# Tuning a nanobody against a bacterial DNA-binding protein

An arginine stands among glutamates on one helix of this bacterial DNA-binding protein, a positive charge in an acidic patch. The nanobody described here was modelled across that helix and its surroundings. All structures and outcomes are computational predictions, not laboratory measurements.

Target, possibly a single domain: MVDVGKQIDYWRTGGDEDFAAAESLLEKDHLRHSLFFMHLAIEKMLKAHVTRQTRDVPPRIHNLIRLAEIAKLKLDEERKEFLREFGAYQLEGRYPDFVQVPVESGLARDEMSRAGEMLIWLKKQL

Starting nanobody: QVQLQESGGGLVQPGGSLRLSCAASGDWDSILIGGWYRQSPGKQRELVATISRTGRTHHVYSVKGRFTISRENAKNAWYLQMNSLKPEDTGVYYCHAPLEDSPPSWGQGTQVTVSS

Numbering runs sequentially along each chain, without an antibody scheme. Each step made one swap in the baseline, the best nanobody so far.

## 1. S102A

The binder's Ser102, in CDR3, had no lasting contact with the target. Alanine was predicted to be neutral and was not kept. It made no contact either, so the hydroxyl seemed dispensable, though the binder's Pro104 now met the target's Phe98.

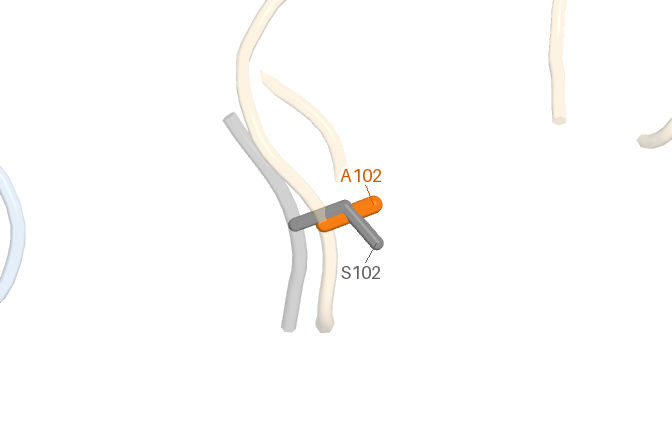
S102A, with the old side chain gray and the new one orange; target residues, blue in these close-ups, are too distant to appear. Here and below, any dashes link polar atoms that lie close in one sampled model; the text follows the consensus of the predictions, so the two can differ.

## 2. L32R

Leu32, in CDR1, lay against the target's Arg84 and Glu85. Arginine ranked about level, so leucine stayed. Arg32 kept those contacts and formed a salt bridge with the target's Glu81, but the binder's Arg53 lost its own bridge there. One ion pair had apparently just replaced another.

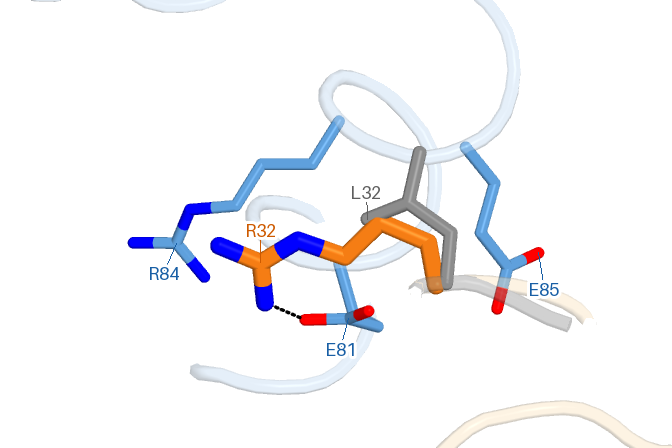
L32R with the target's Glu81, Arg84 and Glu85.

## 3. T54D

Thr54, in CDR2, rested on the target's Glu81. With aspartate, predicted binding was far weaker, and the swap was dropped. The nanobody shifted, leaving Asp54 near the target's Glu111. Repulsion from this acidic surface was the likely cause.

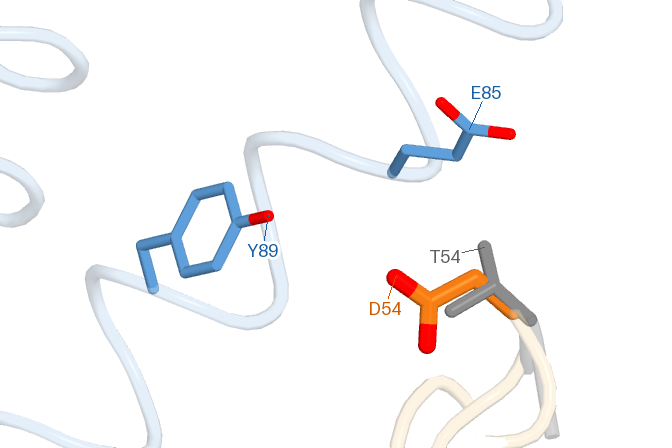
T54D with the target's Glu85 and Tyr89, the old binder laid onto the new pose.

## 4. E100D

Glu100, in CDR3, formed a salt bridge with the target's Arg84. Aspartate was strongly disfavored by the calculation and was discarded. The variant could not be placed reliably, so its contacts were unknown. Aspartate is one carbon shorter, and this baseline may have depended on glutamate's reach.

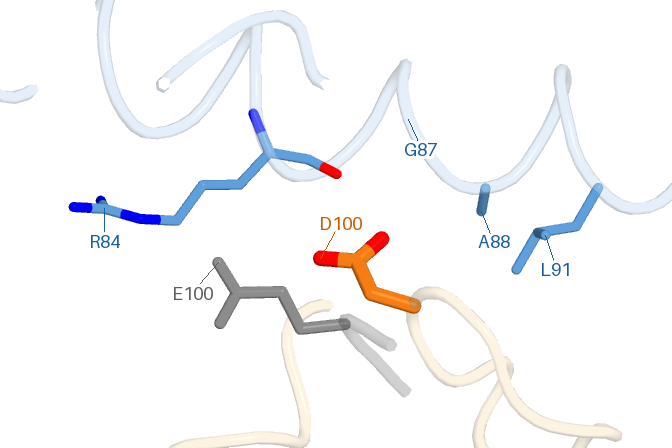
E100D laid onto the earlier pose, with the target's Arg84, Gly87, Ala88 and Leu91.

## 5. H96V

His96, at the base of CDR3, touched the target's Val101. Valine ranked lower, so histidine remained. Val96 had no lasting contact, and the nanobody moved. The smaller side chain probably could not span the gap that the ring had filled.

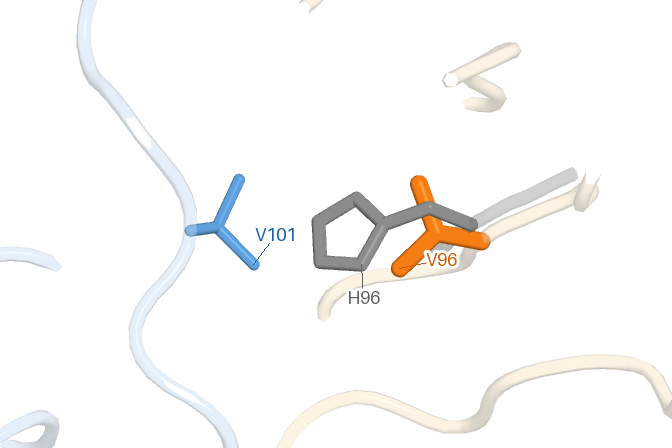
H96V with the target's Val101.

## 6. D101N

Asp101, in CDR3, only grazed the target's Asn63. Asparagine was predicted to be beneficial and entered the baseline. Asn101 brushed the target's Asn63, Leu91 and Phe98, while the binder's Pro103 settled against the target's Asp97 and Phe98. Removing a negative charge with little change in shape may have let the loop approach this partly acidic, partly hydrophobic patch.

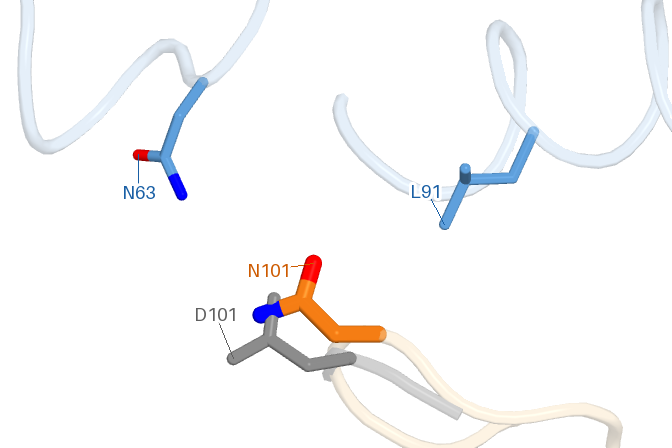
D101N with the target's Asn63 and Leu91.

## 7. P98R

The binder's Pro98, in CDR3, made no persistent contact. Arginine ranked higher and joined Asn101 in the baseline. Arg98 lay against the target's Ala88 and Tyr89 and hydrogen-bonded to the tyrosine. Either these contacts or release from proline's rigid backbone could have helped, and this swap alone could not separate the two.

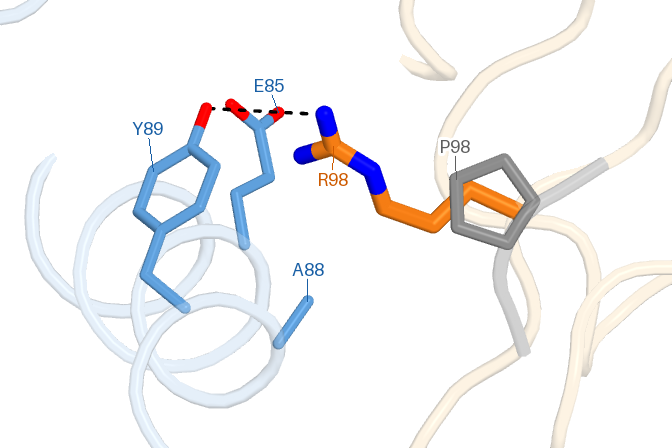
P98R with the target's Glu85, Ala88 and Tyr89.

## 8. E100D

In the updated baseline, the binder's Glu100 both leaned on the target's Arg84 and formed a salt bridge with it. This time aspartate left predicted binding about unchanged, and glutamate was retained. Asp100 only skimmed Arg84, and the binder's Trp106 lost a hydrogen bond to the target's Gln100. The loop, now carrying Asn101 and Arg98, may have relied less on the bridge than in step 4.

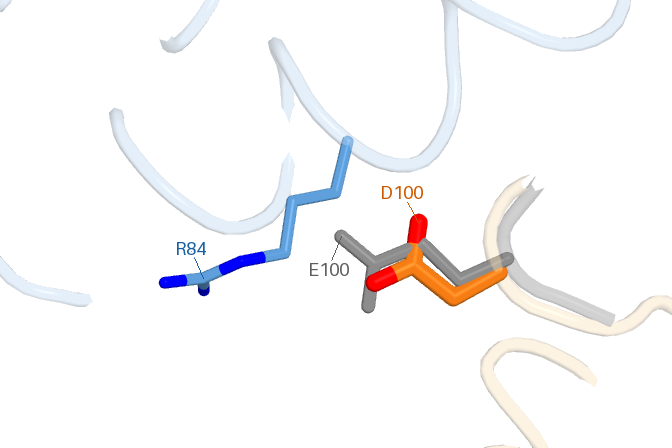
E100D with the target's Arg84.

## 9. S102F

The binder's Ser102 now brushed the target's Phe98. Phenylalanine was neither favored nor disfavored, and serine stayed. The new ring made only the same glancing contact, suggesting that this position was poorly placed for aromatic stacking.

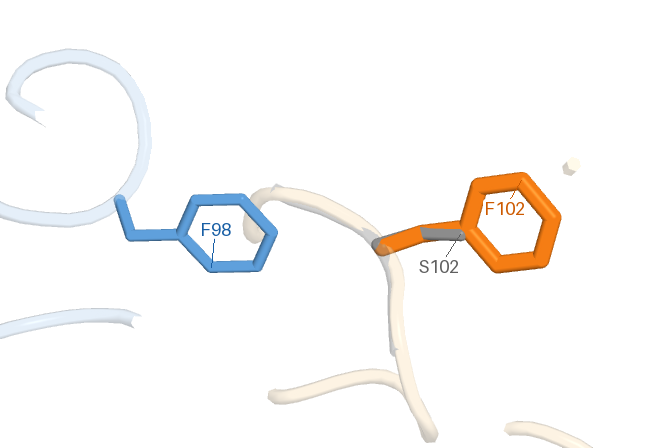
S102F with the target's Phe98.

## 10. R98S

The binder's Arg98 contacted the target's Ala88 and Tyr89, with a hydrogen bond to the latter. Serine ranked about the same and was not adopted. Ser98 held no lasting contact, so arginine's interactions appeared expendable. The gain in step 7 may have come mostly from removing proline.

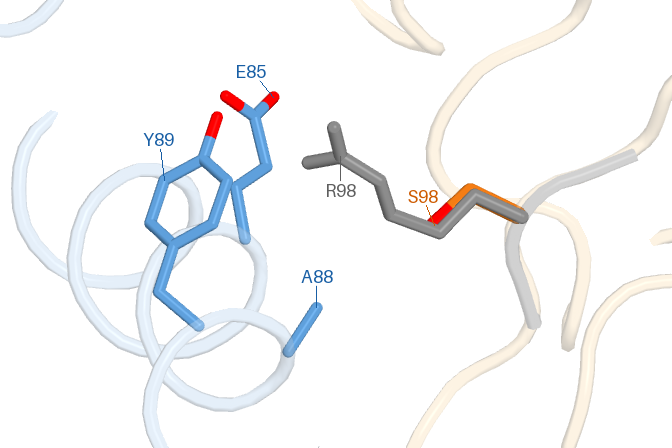
R98S with the target's Glu85, Ala88 and Tyr89.

## 11. R53H

Arg53, in CDR2, formed a salt bridge with the target's Glu81 while lying near its Arg84. Histidine was predicted to be deleterious and was set aside. His53 merely rested against Glu81, and the binder's Arg98 lost touch with the target's Ala88. The binder's Ser52 and Thr54 gained hydrogen bonds to Glu81, and Arg56 a salt bridge, but these apparently did not make up for losing the long, charged side chain.

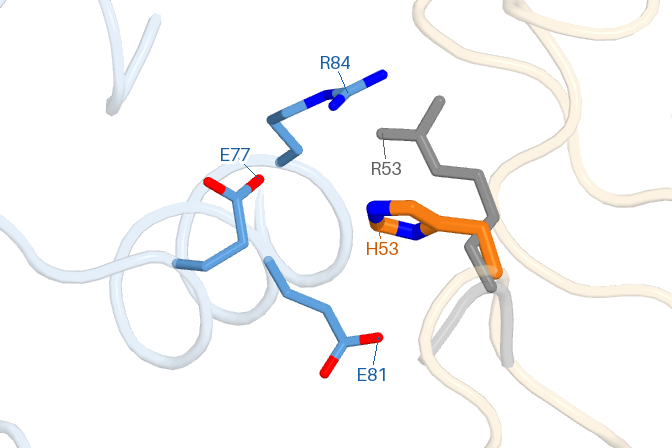
R53H with the target's Glu77, Glu81 and Arg84.

## 12. P103K

Pro103, in CDR3, sat against the target's Asp97 and Phe98. Lysine made no clear difference to the ranking, so proline stayed. Lys103 kept both contacts and added a salt bridge with Asp97, but the binder's Pro104 lost its contact with Phe98. The gain and loss may have cancelled.

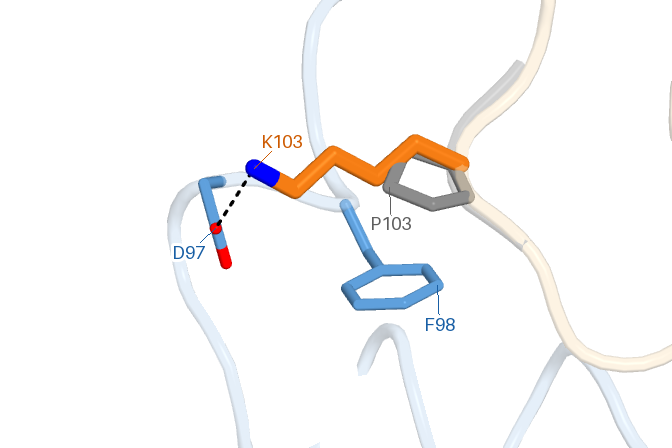
P103K with the target's Asp97 and Phe98.

## 13. H58F

His58, in CDR2, hydrogen-bonded to the target's Glu104 and Asp110 and lay over its Gly106 and Leu107. Phenylalanine was predicted to be neutral and was not carried forward. Phe58 gave up the hydrogen bonds but covered Glu104, Gly106 and Leu107. A flat ring therefore seemed to matter more here than polarity.

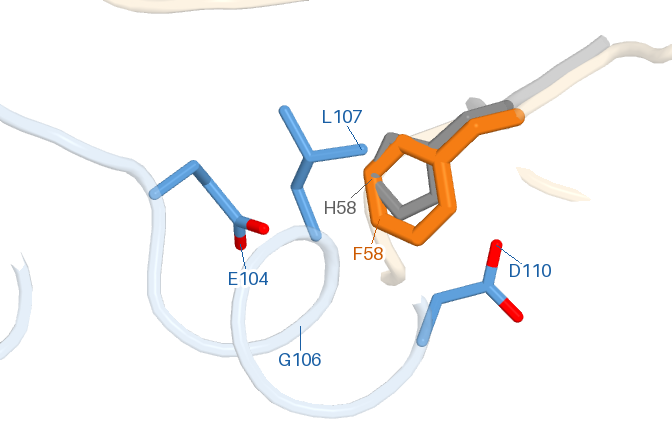
H58F with the target's Glu104, Gly106, Leu107 and Asp110.

## 14. S102A

The binder's Ser102, still grazing the target's Phe98, was again swapped for alanine. Predicted binding was essentially unchanged, as was the baseline. Ala102 made the same light contact, consistent with a position largely indifferent to its side chain.

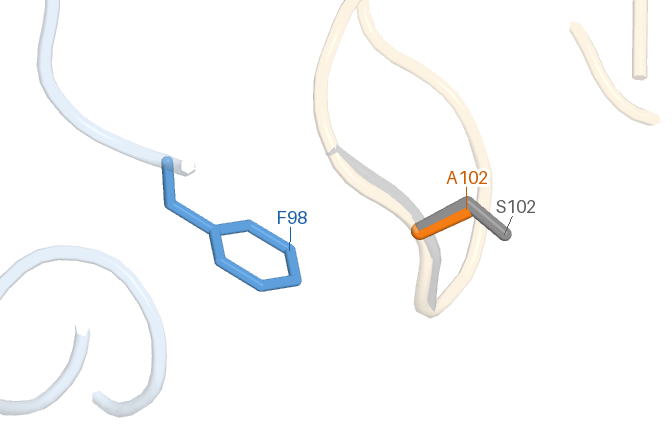
S102A with the target's Phe98.

## 15. R98Q

The binder's Arg98 lay along the target's Ala88 and hydrogen-bonded to its Tyr89. Glutamine ranked about level, and arginine was kept. Gln98 touched Ala88 and hydrogen-bonded to the backbone of the target's Glu85 instead. With arginine, serine and glutamine performing alike, escape from proline remained the simplest explanation for the earlier gain.

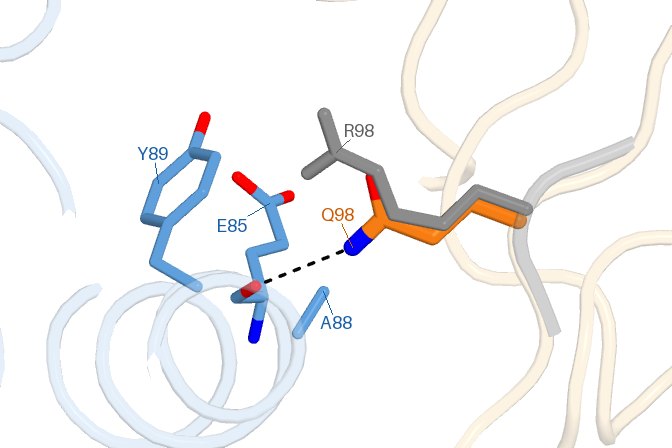
R98Q with the target's Glu85, Ala88 and Tyr89.

## The resulting nanobody

The best design carried D101N and P98R, both in CDR3. It ranked far higher than the starting nanobody, and its interface was predicted with confidence.

Final nanobody: QVQLQESGGGLVQPGGSLRLSCAASGDWDSILIGGWYRQSPGKQRELVATISRTGRTHHVYSVKGRFTISRENAKNAWYLQMNSLKPEDTGVYYCHARLENSPPSWGQGTQVTVSS

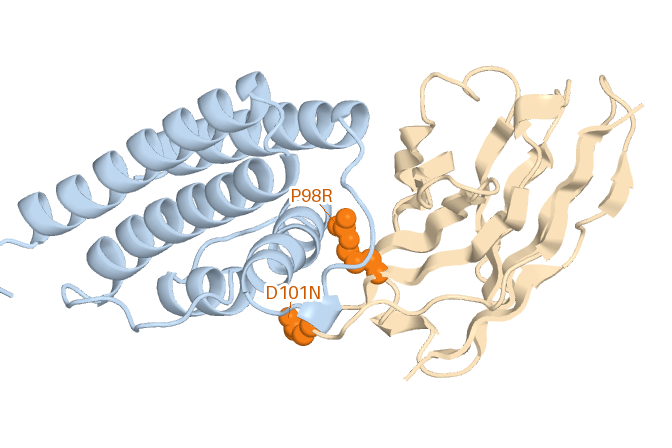
The final complex, with the target pale blue, the binder pale orange and the changed side chains as orange spheres.

## What this target wants

The predictions favor positive charge facing the target's glutamates. The binder's Arg53 paired with Glu81 and was preferred to histidine, while Arg56, never swapped, paired with Glu85. The target's Arg84 was best met by glutamate at binder position 100, since the shorter aspartate was tolerated only in the improved loop.

Elsewhere, the calculations favor histidine over valine at binder position 96, against the target's Val101, and accept either histidine or phenylalanine at 58, over the target's Gly106 and Leu107. In CDR3 they favor neutral asparagine at 101 and a replacement for proline at 98, where arginine, serine and glutamine all served. Binder position 102 was permissive, and new salt bridges from 32 or 103 brought no net benefit.

The predictions argue against aspartate at binder positions 54 and 101, proline at 98, and the shorter side chains tried at 53 and 96.